User: The target is a DUF4936 family protein from unclassified Roseateles, possibly just one domain of it. Its sequence is: MSQTTETVELYVYYKLDPAQAEEARRAFDLGFAAGVRLLQRQDSGADGSGSTLLTWMEIYRGPKEAVFALEAQVAQALAPFITAARHQECFRPLMPGMPSMPLTPVEPQDFTKP

The starting design, a 77-residue minibinder, is: NPAYETVVVTIKGEKPFVYKIMKMSMFKKKSDDVLKVFLAQREAVLKKYGPDELDPKMRKLLKKQIRAIKKELKRRQ

A model of the two together, with the target as the first chain:
Amino acid sequence: MSQTTETVELYVYYKLDPAQAEEARRAFDLGFAAGVRLLQRQDSGADGSGSTLLTWMEIYRGPKEAVFALEAQVAQALAPFITAARHQECFRPLMPGMPSMPLTPVEPQDFTKP
Amino acid sequence: NPAYETVVVTIKGEKPFVYKIMKMSMFKKKSDDVLKVFLAQREAVLKKYGPDELDPKMRKLLKKQIRAIKKELKRRQ
């Protein structure tokens, strides 16, 4: 069968109950591989009305088969705590060899300091 | 999922929690790329948590899985 080392970026997002977040994060940490990011939507979890859910985003980068295998491992690790559907969007570079964008903000240039 | 087993994990200062991890018998079915990512992930966990920070059973399991992955990759050479 044709093999590929195609590099992809996989985005996975879902809602979760704030009460389960601490245990879910611990389980995510055990499933973590270098380059996997876990983000929480800034405005999620507002007001304790009981209807406010958190939204998390997982970001995977790497060879396609490995990324999906790692995602499957993380999904299994989180399943005891998170029952909401995991929504996936997988992207490939628009141009071959395009590097991944940095996740950290770019620092302002300082023309006056060495 | 029959490819995974459930273990109970304790991290220092935390309540025990359930964790699902791939069975070692599945490693022969995975590509080199997948095995290399799994290896890196398990090694990163052992580096992140010191000997007193992750329960001994989980540390032992991760070490067993690391050895199994390395053995399989070597066999494929």

Where does it sit?

Model: Mainly against two helical stretches of the target, roughly Glu22 to Gly31 and Glu65 to Ala77, and nearby loops. All structures and binding outcomes here are computed, not measured. Each variant is built on the reference, the best design so far, and compared with it.

User: Binder strand residue Tyr4 touches target Gln73 and Gln76. Gln41, in the binder's second helix, hydrogen-bonds to target Leu30 and Gln73 and lies against Gly31 to Ala33. What's the verdict on Tyr4 to Trp with Gln41 to Gly?

Model: Favourable: predicted binding improves, making this the reference. Trp4 also reaches target Ala72. Gly41 gives up the hydrogen bonds, but may make room for target Phe32, which now meets binder Tyr19 and Ile21. Neither replacement can be credited alone.

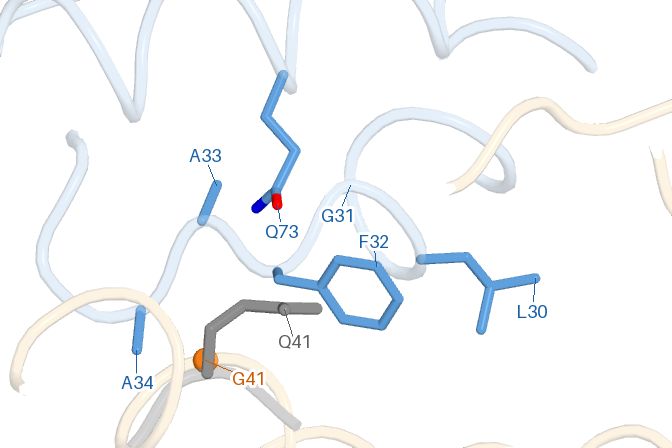
Gln41 to Gly near target Leu30, Phe32 and Gln73, with the old side chain gray, the new orange and the target blue. Dashes in these pictures mark polar contacts in a single prediction; the description keeps to bonds found in a majority of the models.

User: Binder Asp33, in the second helix, rests on target Pro63. Is complex formation favoured by Asp33 to Glu?

Model: It's disfavoured in the prediction. Glu33 still touches Pro63, but its longer side chain brings negative charge near target Glu65, probably causing repulsion.

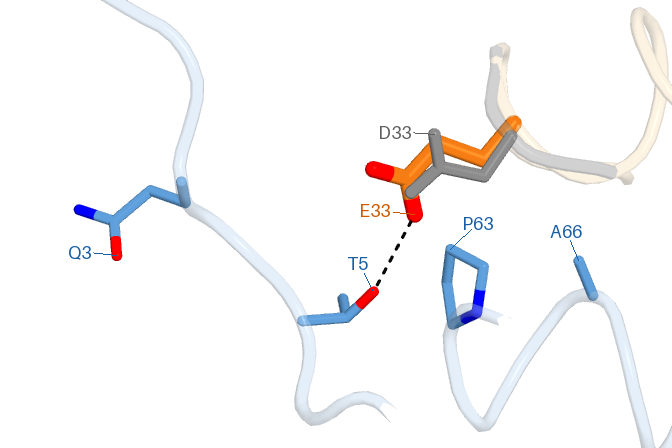
Asp33 to Glu near target Pro63 and Ala66.

User: In that helix, Arg42 touches target Phe32 and hydrogen-bonds to Gln73, while Ala44 grazes target Ala34. What does Arg42 to Tyr with Ala44 to Tyr do?

Model: It greatly weakens predicted binding. The tyrosines contact Phe32 and Ala34, but the hydrogen bond goes, and binder Trp4 leaves target Ala72 and Gln76. Two bulky rings may shift the fit.

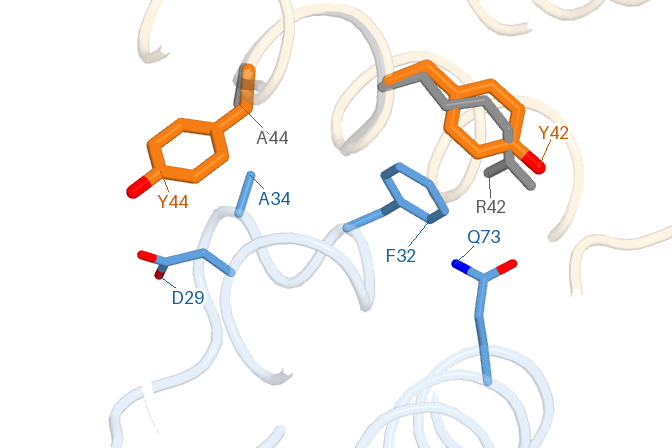
Arg42 to Tyr and Ala44 to Tyr near target Phe32, Ala34 and Gln73.

User: Binder strand residue Ile21 touches target Phe32; helix residue Lys47 has no steady partner. Does Ile21 to Arg with Lys47 to Arg improve affinity?

Model: No, predicted affinity drops. Arg21 only skims Phe32, Arg47 finds no partner, and binder Tyr19 loses its hydrogen bond to target Gly31. Charge may suit this nonpolar spot poorly, though the replacements aren't separated.

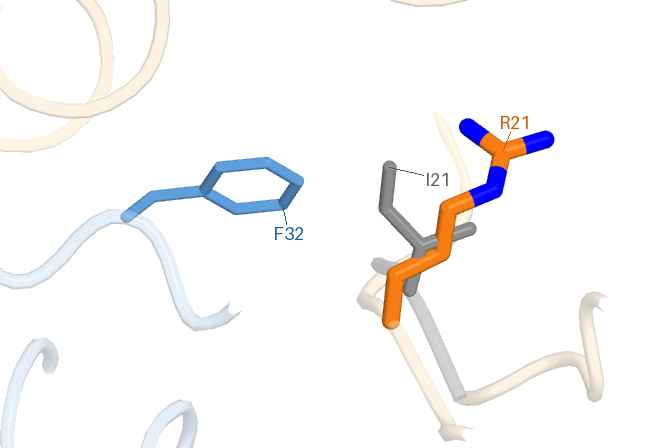
Ile21 to Arg beside target Phe32.

User: Does Ile21 to Val, at that same Phe32 contact, undermine what the reference does well?

Model: No, it keeps pace in predicted binding, and the reference stays. Valine still reaches Phe32, so isoleucine's extra carbon seems dispensable.

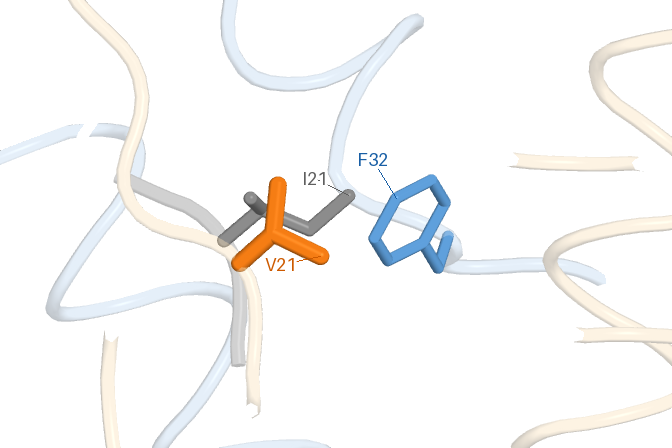
Ile21 to Val beside target Phe32.

User: Lys48, in the binder's second helix, forms a salt bridge with target Asp29. Would you expect Lys48 to Ile to destabilise the complex?

Model: Yes, the complex is likely destabilised. Ile48 makes no lasting target contact, and losing the charge pair is the probable cost.

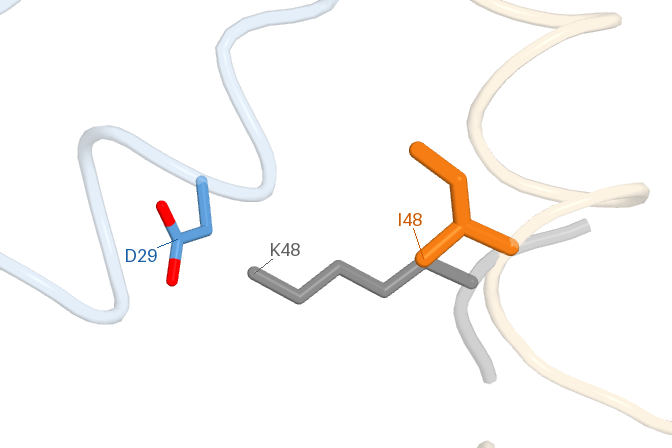
Lys48 to Ile near target Asp29.

User: Lys20, on the binder's second strand, lies against target Gln76. What's the verdict on Lys20 to Glu?

Model: Unfavourable, with far weaker predicted binding. Glu20 keeps the contact and even adds a hydrogen bond to Gln76, so the contacts don't explain it. Reversing the charge may matter.

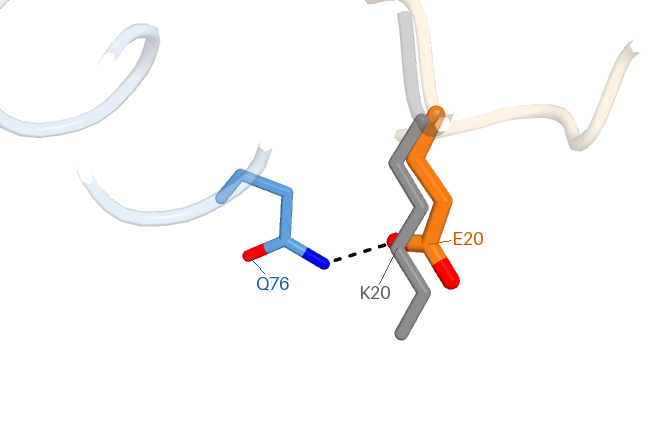
Lys20 to Glu beside target Gln76.

User: Binder helix residue Phe38 covers target Ala69 and Gln73. Is complex formation favoured by Phe38 to Met?

Model: It's strongly disfavoured in the model. Met38 holds neither contact. A flexible chain probably can't replace a broad ring over the surface that small Ala69 leaves open.

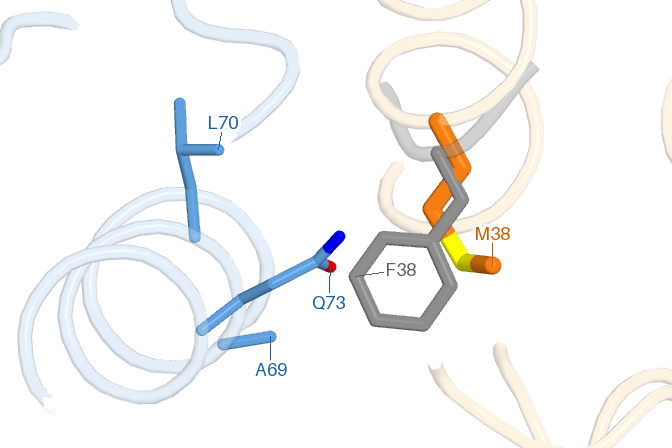
Phe38 to Met near target Ala69, Leu70 and Gln73.

User: One turn earlier, binder Val34 sits against target Glu65, Ala66 and Ala69. What does Val34 to Asp do?

Model: It sharply weakens predicted binding, leaving no reliable bound arrangement. Aspartate would put negative charge against two alanines and beside Glu65, a plausible mismatch.

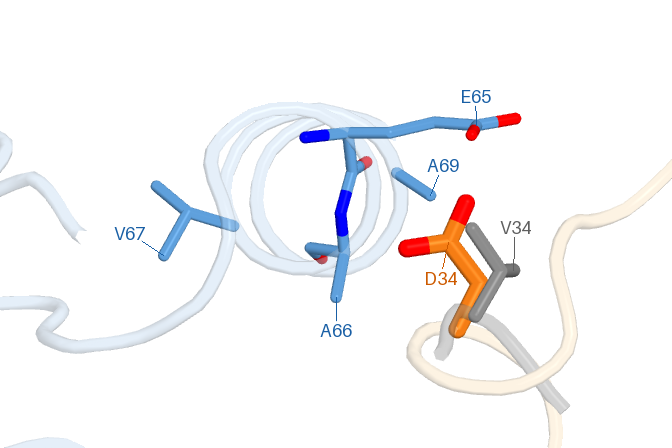
Val34 to Asp, overlaid on the reference pose, near target Glu65, Ala66 and Ala69.

User: Binder Trp4 spans target Ala72, Gln73 and Gln76, and Lys48 pairs with target Asp29. Does Trp4 to Thr with Lys48 to Arg improve affinity?

Model: No, computed affinity falls. Thr4 only brushes Gln76, and Arg48, though still positive, scarcely meets Asp29. Lost ring coverage, the lost salt bridge or both could be responsible.

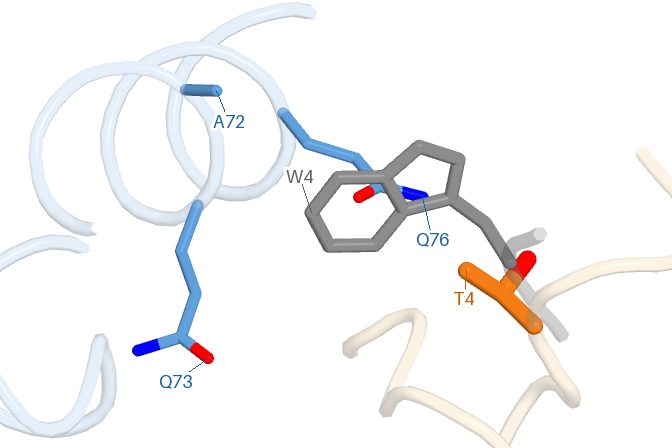
Trp4 to Thr near target Ala72, Gln73 and Gln76.

User: Leu62, in the binder's third helix, touches target Phe32. Does Leu62 to Ile undermine the reference?

Model: No, it builds on it: predicted binding improves, and this becomes the reference. Ile62 keeps the Phe32 contact, and binder Lys48 fits closer to target Asp29. Isoleucine's branching may suit the ring better, but the contacts don't settle why.

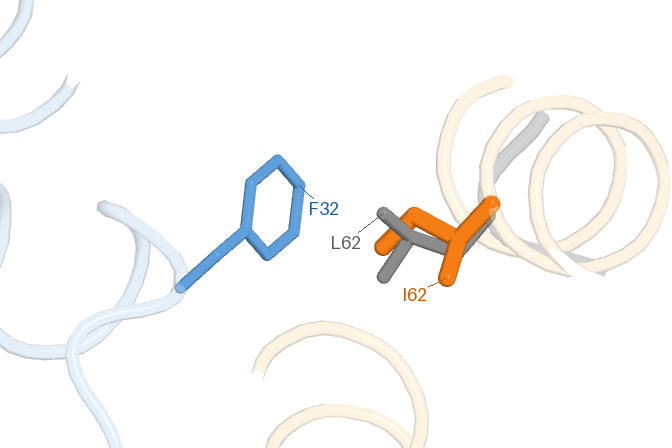
Leu62 to Ile beside target Phe32.

User: Binder Arg42 still meets target Phe32 and Gln73, while Lys48 pairs with target Asp29 and touches Phe111. Would Arg42 to Ser with Lys48 to Met destabilise the complex?

Model: Yes, severely, by the prediction; no dependable placement emerges. Serine is probably too short to cover Phe32, and methionine cannot form a salt bridge. Their separate costs are unknown.

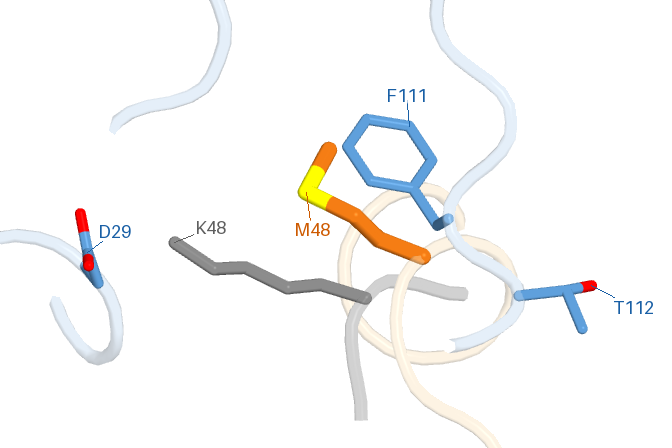
Lys48 to Met, overlaid on the reference pose, near target Asp29 and Phe111.

User: Phe17, on the binder's second strand, contacts target Leu30 and Phe81. What's the verdict on Phe17 to Trp?

Model: Favourable: predicted binding improves, giving a new reference. Trp17 adds target Ala27 and Pro80, so the larger ring likely fills this nonpolar patch better. Target Gln73 also changes partners, leaving binder Phe38 and Arg42 to hydrogen-bond with Tyr19 and the Lys20 backbone.

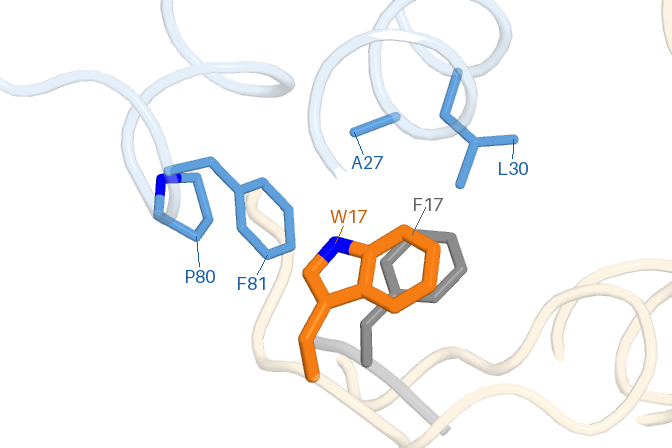
Phe17 to Trp among target Ala27, Leu30, Pro80 and Phe81.

User: The backbone of binder strand residue Met22 hydrogen-bonds to target Gln73, and loop residue Lys30 grazes target Glu65. Is complex formation favoured by Met22 to Ala with Lys30 to Arg?

Model: It's heavily disfavoured in the prediction. Ala22 hardly meets Gln73, Arg30 has no steady partner, and binder Val9 and Trp17 lose target Leu30 and Pro80, respectively. Alanine has the same backbone groups, so the strands may have shifted; which replacement matters is unclear.

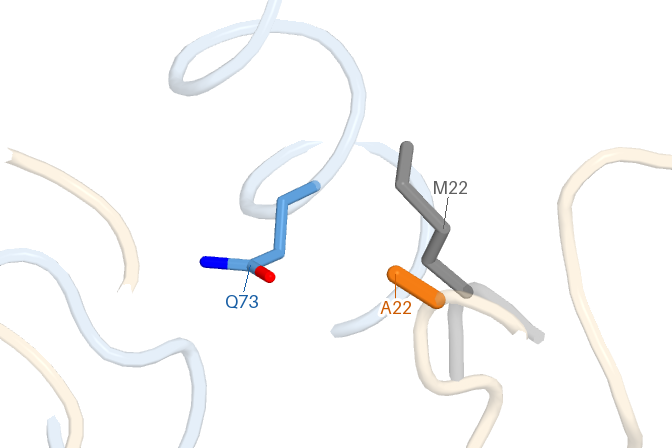
Met22 to Ala near target Gln73.

User: Binder Phe38 rests on target Ala69, and Ile62 on target Phe32. What does Phe38 to Leu with Ile62 to Thr do?

Model: It weakens predicted binding greatly. Leu38 merely grazes target Gln73, Thr62 scarcely reaches Phe32, and binder Tyr19 and Lys20 lose their bonds to Gln73. Both smaller side chains probably loosen the packing, in unknown proportions.

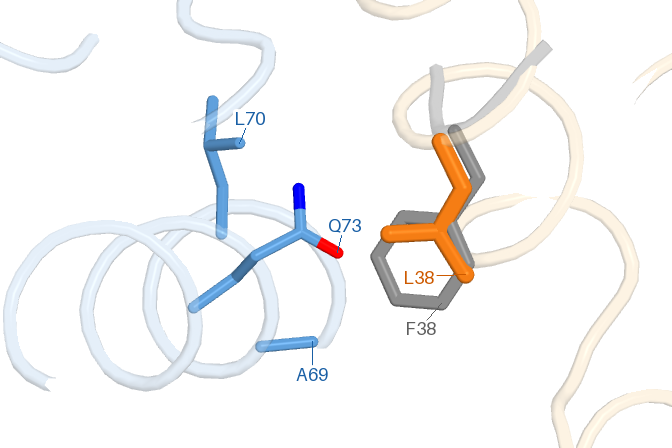
Phe38 to Leu near target Ala69, Leu70 and Gln73.

User: Binder Ile21 still lies against target Phe32. Does Ile21 to Thr improve affinity?

Model: No, predicted affinity is about steady, and the reference stays. Thr21 makes little contact with Phe32, while target Gln73 swaps binder Tyr19 and Lys20 for Phe38 and Arg42. As with valine, a smaller branched side chain is tolerated, suggesting this contact contributes little.

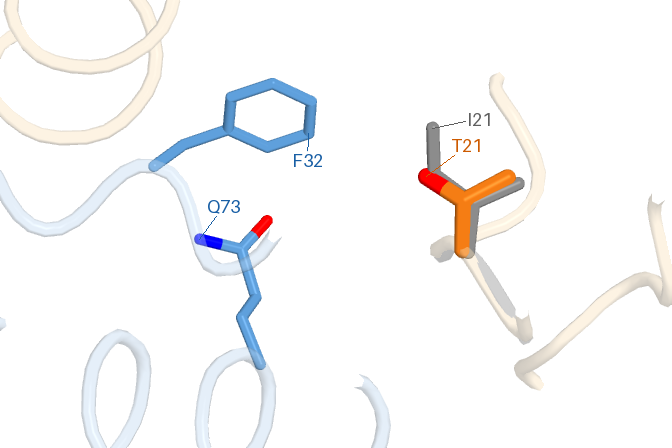
Ile21 to Thr near target Phe32 and Gln73.

User: Which design comes out best?

Model: The one carrying Tyr4 to Trp, Phe17 to Trp, Gln41 to Gly and Leu62 to Ile. Its interface is confidently modelled, and its predicted binding is far better than the starting design's. Its sequence is: NPAWETVVVTIKGEKPWVYKIMKMSMFKKKSDDVLKVFLAGREAVLKKYGPDELDPKMRKLIKKQIRAIKKELKRRQ

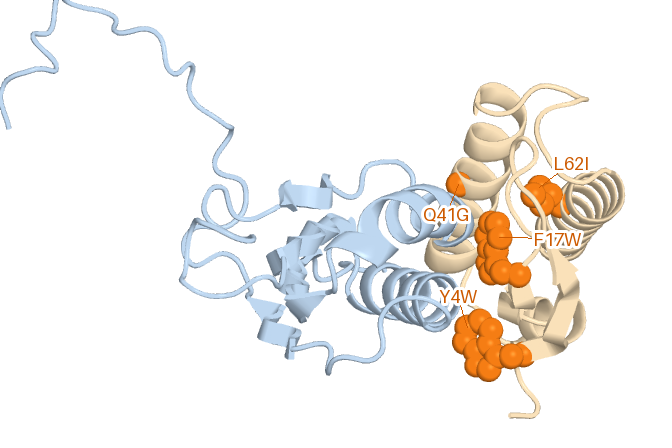
The whole final complex, with the target pale blue, the binder pale orange and side chains that differ from the start as orange spheres.

User: So what does this target want from a binder?

Model: The predictions favour broad rings at binder positions 17 and 38: tryptophan over the target's Ala27, Leu30, Pro80 and Phe81, and phenylalanine over its Ala69. They favour nonpolar valine at 34, against target Ala66 and Ala69, and isoleucine over leucine at 62, against target Phe32. Trp4 and Gly41 are supported as a pair. Lys48 suits target Asp29, and Lys20 is worth keeping. Position 21 accepts isoleucine, valine or threonine.

They argue against glutamate at 20 or 33, aspartate at 34, and giving up the ring at 38 or the salt bridge at 48. Changes to Arg42 and Met22 fare poorly too, though only seen alongside other replacements.